Fitting a minibinder to an acidic patch on a GNAT family protein

The site on this target, a GNAT family protein from Bacillota, posed a mixed chemical problem. Hydrophobic side chains lay among carboxylates and exposed loop backbone, so a binder had to cover nonpolar surface while accommodating charges and hydrogen-bonding groups. All structures and binding outcomes here were predicted computationally, and none was measured.

The target sequence was: MLEKICSPLIEFDYTGHLNLSLVMEMEKKNSRFVYVWSKDNHIDTIEDEDKLHLVIKAKSTQEIVGYIIIGGMKSKDKSLELERIVVDKKGKGYGREAIKLIKKLCFDILSYHRLWLDVFDDNEAAIKLYFNEGFVKEGLLRECKKYPEGYRSMLIMSILEHEYYNQNNQE

The 81-residue starting binder was: MTRKEKIEAILEVLKKSRAAFFFLEFEEDGKFYSFNSKKEDISLKTLEDLAKKIYDALKAGNLINLGVRVYEKIKKIMEED

This is the structural model for those sequences.
């Protein structure tokens, strides 16, 4: 499956015993935008039949530069969730390339109908990236997360199968 | 445990895994090898071959990547007398 998915800059690989500790380090560095999970939470996700836990590798260095968690692998509605994406090296295009590969995974490989995510409404860079990649806003989960500085809201965004293929036809 | 008994135990771990995809990365004679497939698509014969490759890679110190829970169970099997 993953051998069908690559870009000029990156490729995906499975998260396993080799690289889980690095995933957890990246998570801690990015705790403003993702919850810090226990090791067992990650292990349960790796072994969950409805989930896919991946690392992002830079092709030039083979360095792990991020990770991804996907849900809905058994969805009867063919609705895939990008549950988490963390990119540890900013400004190199890795996030954009990862989103393109996740769309390819969802629509070309899995033949799903819908790819969706939530994102903190104050994560302006990620929101801009998702809009540029063809995601549309579906709604706002008002003050759904409690943080020490106050309650935060999350945007729900999605892209549909026909929107993805229209986007590719205009390349 | 004999080699055969350890390989049979490894096979049972592989059969019982609930991961959506099976994956295995290892090195052999300085070359990188990888396998991945949807768990449901893997024949029993292929799982038997993979169990042997996992055993051999672990004995040689050449296993690179495997699912965490699967790896932990297999490491315990390899440590049996």
């Amino acid at each position: 499956m993953l051998e069908k998915i690559c870009s000029p800059l990156i490729e995906f690989d499975y998260t396993g015993h080799l690289n889980l500790s690095l995933v957890m380090e990246m998570e801690k560095k990015n705790s403003r935008f993702v919850y810090v999970w226990s090791k067992d939470n990650h292990i349960d996700t790796i072994e969950d039949e409805d989930k896919l836990h991946l690392v992002i590798k830079a092709k030039s260095t083979q360095e792990i530069v991020g990770y991804i968690i996907i849900g809905g692998m058994k969805s009867k509605d063919k609705s895939l969730e990008l549950e988490r994406i963390v990119v540890d090296k900013k400004g190199k295009g890795y996030g954009r390339e990862a989103i393109k590969l996740i769309k390819k995974l969802c629509f070309d490989i899995l033949s799903y109908h819908r790819l969706w995510l939530d994102v903190f409404d104050d994560n302006e860079a990620a929101i801009k990236l998702y809009f540029n990649e063809g995601f549309v806003k579906e709604g706002l989960l008002r003050e759904c997360k409690k943080y020490p500085e106050g309650y935060r809201s999350m945007l729900i965004m999605s892209i549909l199968e026909h929107e993805y293929y229209n986007q590719n036809n205009q390349e | 445990m004999t080699r055969k008994e350890k390989i049979e135990a490894i096979l049972e771990v592989l059969k019982k895994s609930r991961a959506a995809f099976f994956f295995l990365e290892f090195e052999e004679d300085g070359k990188f090898y990888s396998f991945n497939s949807k768990k449901e698509d893997i024949s029993l014969k292929t799982l038997e071959d993979l169990a042997k490759k996992i055993y051999d890679a672990l004995k040689a110190g050449n296993l690179i990547n495997l699912g965490v829970r699967v790896y932990e169970k297999i490491k315990k099997i390899m440590e049996e007398d």

Each mutant was compared with its parent, the best design up to that point.

The first substitution, V68Q, was in the binder's third helix, where the valine packed against target Gly16, His17, Leu20 and Ile43. With this change, predicted affinity fell sharply. No reliable complex emerged, perhaps because a longer, polar side chain was ill suited to this largely nonpolar niche. Valine stayed.

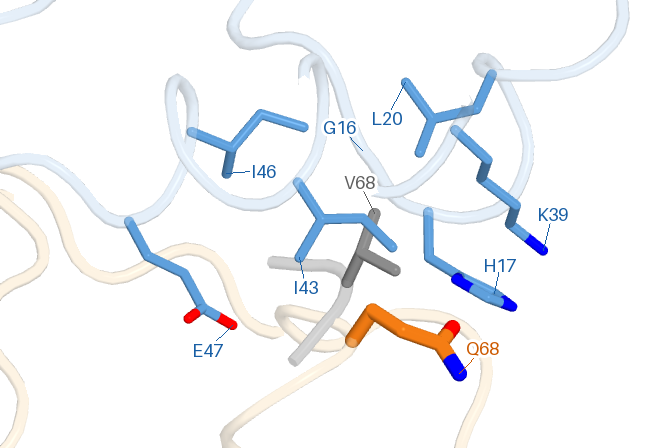
V68Q near target Gly16, His17, Leu20 and Ile43, with the old side chain gray, the new one orange and target residues blue. In every panel, a dashed line is a polar contact in that particular model; the description keeps to bonds found in a majority of the models.

A19K replaced a binder loop alanine that rested against target Glu47. For predicted binding, it was detrimental, and it was dropped. The model could not place the mutant with confidence. Lysine might seem a natural partner for the nearby acids, but its length may have been hard to accommodate.

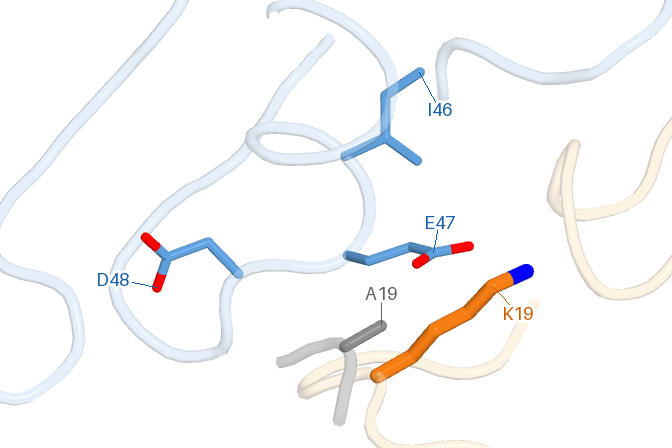
A19K beside target Ile46, Glu47 and Asp48.

F21I altered the binder's first strand, where the phenylalanine contacted target Met1, Tyr14, Leu52 and Met73. It appeared beneficial to modelled binding and became the parent. Isoleucine kept all of that packing except Met73, which binder Ala20 picked up. Ala20 also gained a backbone hydrogen bond to target Asp48, and binder Glu40 a salt bridge to target Lys74. The smaller hydrophobe probably let the neighboring loop settle closer.

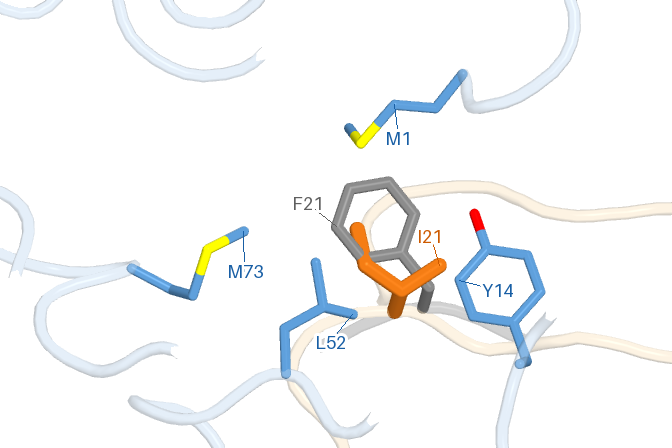
F21I among target Met1, Tyr14, Leu52 and Met73.

Next came N36S/L66I. Binder Asn36, in the second strand, packed on target Tyr14 and hydrogen-bonded to it and to the Met1 backbone, while loop residue Leu66 bonded through its backbone to target His17. After these substitutions, the binder was expected to bind tighter, and both were carried forward. Ser36 kept the Tyr14 interactions but gave up Met1, Ile66 kept the His17 bonds, and binder Leu63 lost touch with His17. These contacts did not explain the gain, and neither substitution was tested alone.

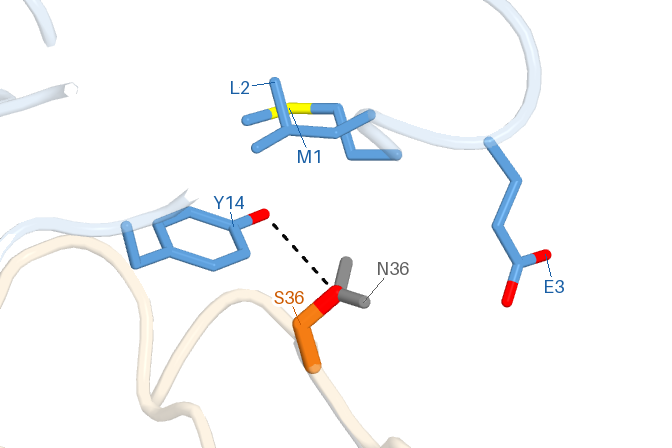
N36S near target Met1, Glu3 and Tyr14.

F23I removed a ring in the binder's first strand that lay against target Tyr14 and Gly16. In the prediction, this mutant looked like a large step backward and was discarded. It had no dependable docking arrangement. Glycine leaves backbone exposed, and a flat ring presumably covered that surface better than a branched side chain could.

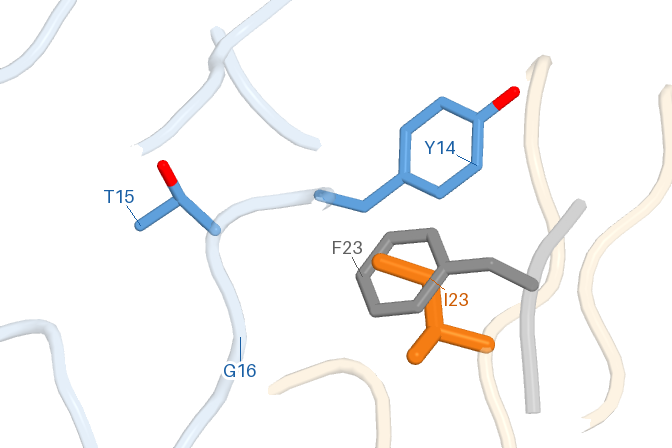
F23I beside target Tyr14, Thr15 and Gly16.

A19K/V68Y combined changes to binder Ala19, now only grazing target residues Ile46 to Glu49, and Val68, still against Gly16, His17, Leu20 and Ile43. According to the structural model, the pair greatly decreased binding, so the parent stood. Lys19 hydrogen-bonded to the target backbone at Ile46, Asp48 and Lys51, and Tyr68 reached target Lys39 but left Gly16. Meanwhile, the backbone bonds from binder Arg18 to target Glu49 and from Ala20 to Asp48 vanished as others formed. The larger side chains seemingly shifted the fit, though their shares of the damage could not be separated.

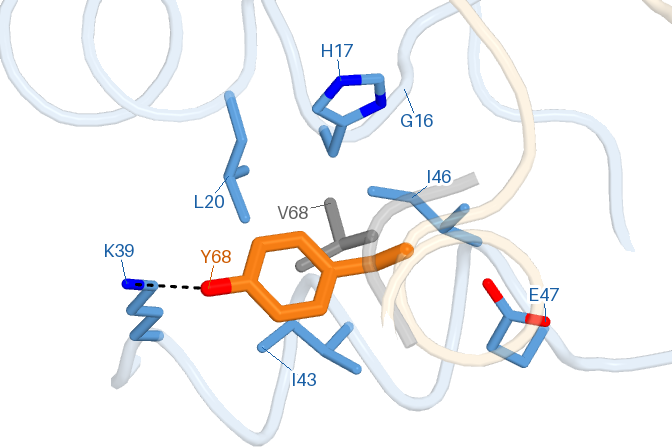
V68Y near target Gly16, His17, Leu20, Lys39 and Ile43.

In E25R/N65Q, the binder's first-strand Glu25 had faced the like-charged target Asp13, and its loop Asn65 had packed on target Leu18 and hydrogen-bonded to the backbone of Tyr14, His17 and Leu18. Predicted affinity went down, and neither change was kept. Arg25 formed a salt bridge with Asp13 but approached target Lys57, another positive charge. Gln65 retained only the Tyr14 bond, and the Ala20 and Ser36 hydrogen bonds to the target were lost. An amide held too far out was a plausible cause, although the arginine may have contributed.

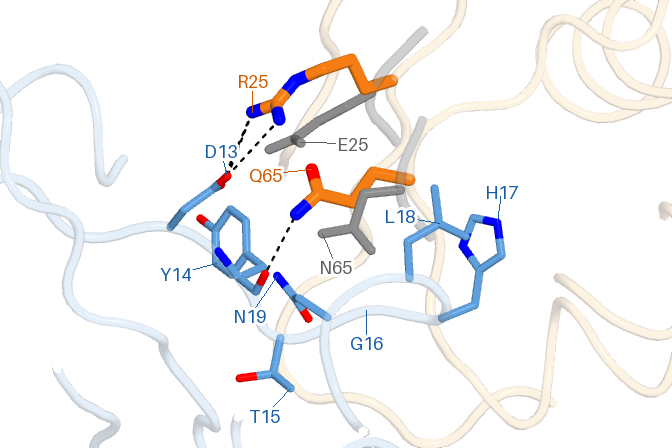
E25R/N65Q near target Asp13, Tyr14, His17 and Leu18.

V68P returned to the binder valine nestled against target Gly16, His17, Leu20 and Ile43. For computed binding, it was neutral, and the parent was retained. Proline preserved those contacts and added target Ile46, although the Ala20 bond to Asp48 disappeared. Being compact and nonpolar, and often tolerated at the start of a helix, proline apparently made an adequate stand-in.

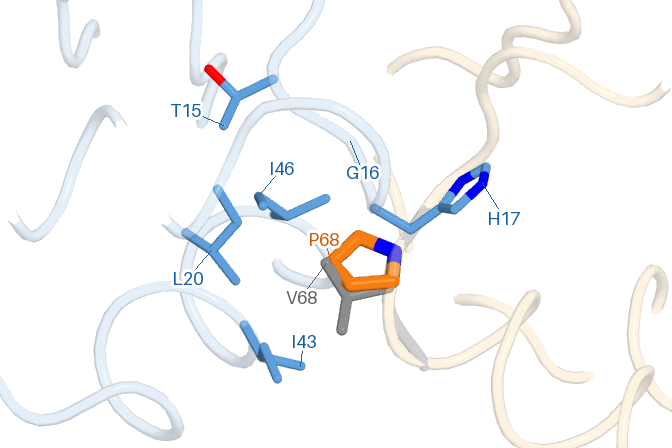
V68P among target Gly16, His17, Leu20, Ile43 and Ile46.

R18K/A20G changed the binder loop in which Arg18 and Ala20 made backbone bonds to target Glu49 and Asp48, respectively, with Ala20 also packing on Glu49 and Met73. The pair appeared detrimental to predicted binding and was set aside. Both new residues made only glancing contact, and binder Ile21 lost target Leu52, though Ala19 gained a backbone bond to Glu47. Glycine's flexibility and missing methyl could have loosened the loop, but the lysine could not be excluded.

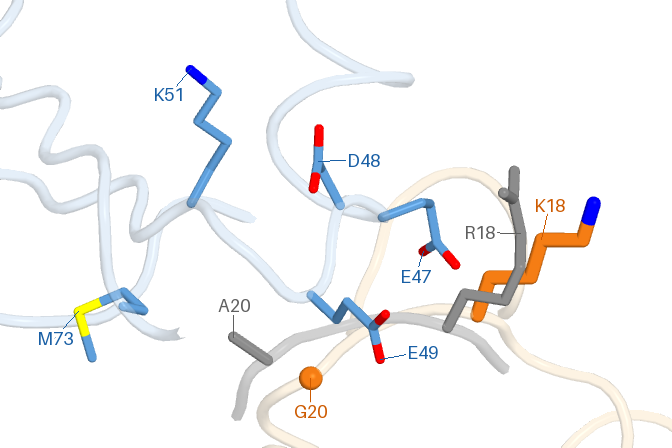
R18K/A20G beside target Glu47, Asp48, Glu49 and Met73.

G67P replaced the loop glycine just before the binder's third helix, which only brushed target Ile46 and Glu47. Afterward, the binder was predicted to bind more tightly, and this became the parent. Proline itself made little contact. Nearby, binder Leu63 and Asn65 gained packing on target Leu18 and Gly16, respectively, while Ile66 and Val68 gave up some contact with His17. I suspect proline stiffened the loop in a useful shape.

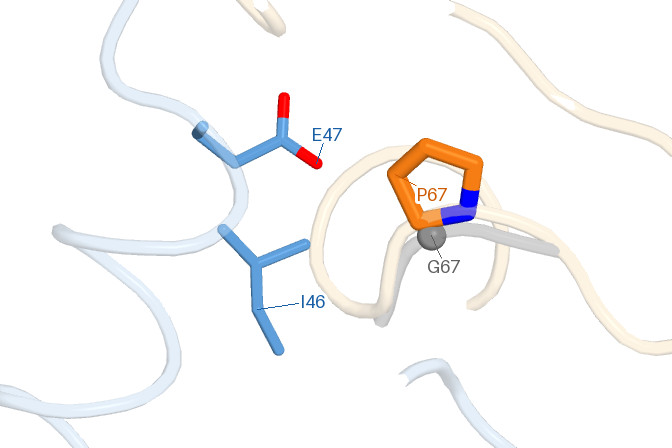
G67P near target Ile46 and Glu47.

N65V removed the binder amide that bonded to the target backbone at Tyr14, His17 and Leu18, from a residue that also packed on Gly16 and Leu18. The modelled mutant looked like a major setback and was rejected. No convincing complex was found. Valine's side chain cannot hydrogen-bond, and together with the glutamine result this suggested a need for both asparagine's polarity and its length.

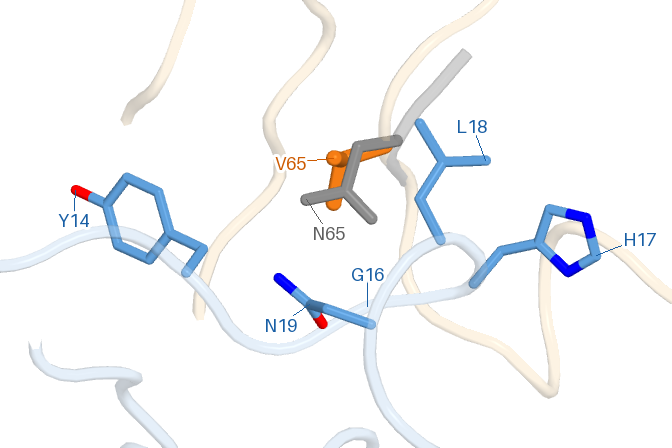
N65V laid onto the parent's pose, beside target Tyr14, Gly16, His17 and Leu18.

A19R put arginine in place of the binder alanine that skimmed target Ile46 to Glu49. According to the model, it strongly reduced binding, and alanine stayed. Arg19 packed on Glu49 without forming a salt bridge. Binder Arg18 lost its backbone bond to Glu49, Ile21 its packing on Leu52, and Glu40 its pairing with Lys74. As with lysine, a long side chain here seemed to disturb the loop's seating.

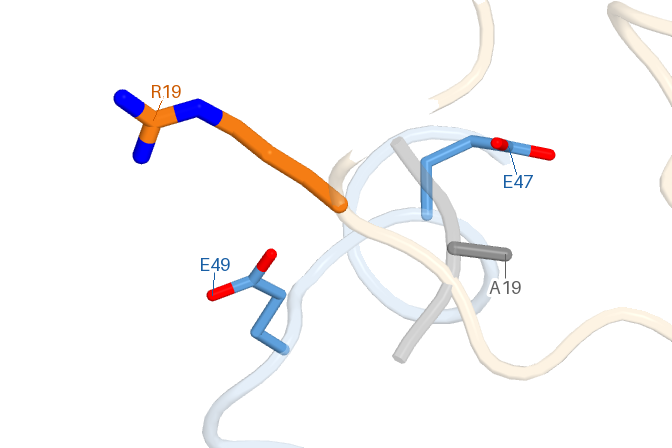
A19R near target Glu47 and Glu49, with the parent laid onto the mutant's pose.

F23N replaced the binder ring that now covered target Tyr14, Thr15 and Gly16. Predicted affinity dropped steeply, and the substitution was not kept. The binding mode was again unresolved. Since neither a small amide nor an aliphatic side chain had served, the broad aromatic face was probably what mattered.

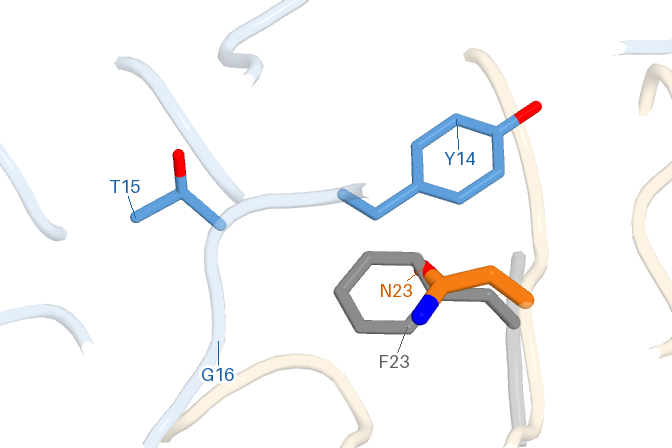
F23N against target Tyr14, Thr15 and Gly16.

E40K reversed the charge of the binder loop glutamate paired with target Lys74. It appeared inconsequential for computed binding, so the parent was unchanged. Lys40 made no lasting target contact, while binder Arg18 gained a salt bridge to target Glu49. Either the original pair contributed little or the new one compensated.

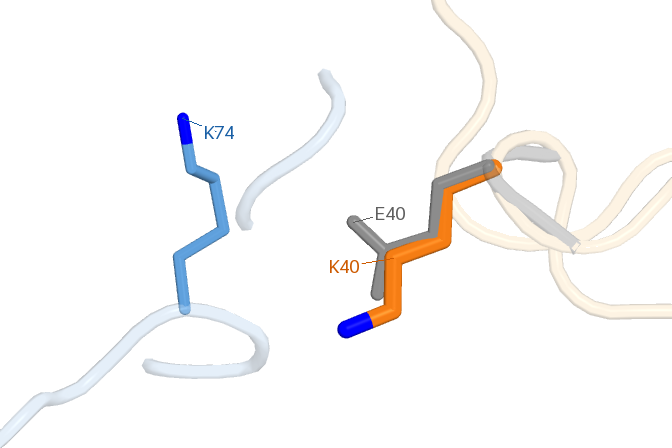
E40K near target Lys74.

R69E reversed a charge in the binder's third helix, where the arginine packed on target Ile43 and Glu47 and formed a salt bridge with Asp44. The mutant was predicted to bind far more loosely and was discarded. Glu69 lost Ile43 and Asp44 and lay against Glu47, so repulsion had probably replaced attraction.

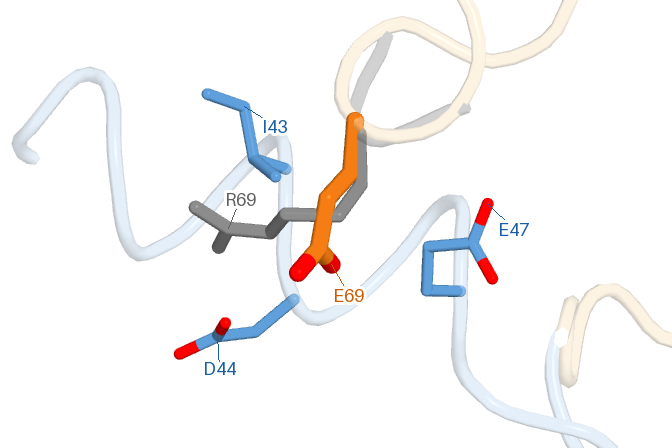
R69E beside target Ile43, Asp44 and Glu47.

The best design was therefore F21I/N36S/L66I/G67P, with a confidently modelled interface and much better predicted binding than the start.

Its sequence was: MTRKEKIEAILEVLKKSRAAIFFLEFEEDGKFYSFSSKKEDISLKTLEDLAKKIYDALKAGNLINIPVRVYEKIKKIMEED

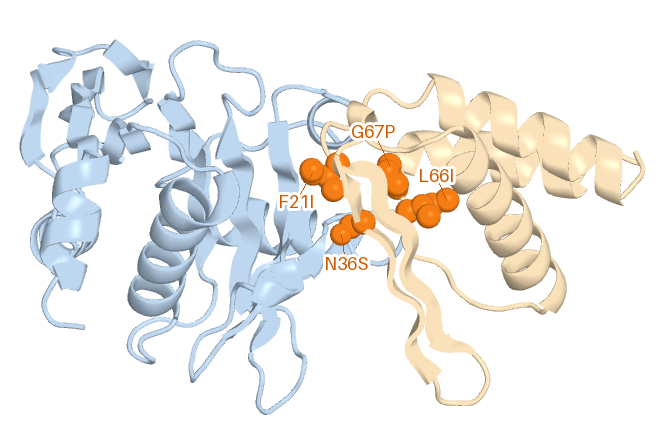
The final complex, with the target pale blue, the binder pale orange and side chains that differ from the start as orange spheres.

For this target, the predictions favored an aromatic ring at binder position 23 over target Tyr14 to Gly16, asparagine at 65 to engage the target's loop backbone, a compact nonpolar residue at 68 against Leu20 and Ile43, and arginine at 69 facing Asp44 and Glu47. They preferred isoleucine to phenylalanine at 21, proline to glycine at 67, and Ser36 with Ile66 as a pair. They also favored an undisturbed binder loop from Arg18 to Ala20, with its backbone bonded to target Asp48 and Glu49. The charge at 40 mattered little. The things to avoid were long basic side chains at 19, loss of the ring at 23 or the short amide at 65, longer polar or bulky residues at 68, and an acid at 69.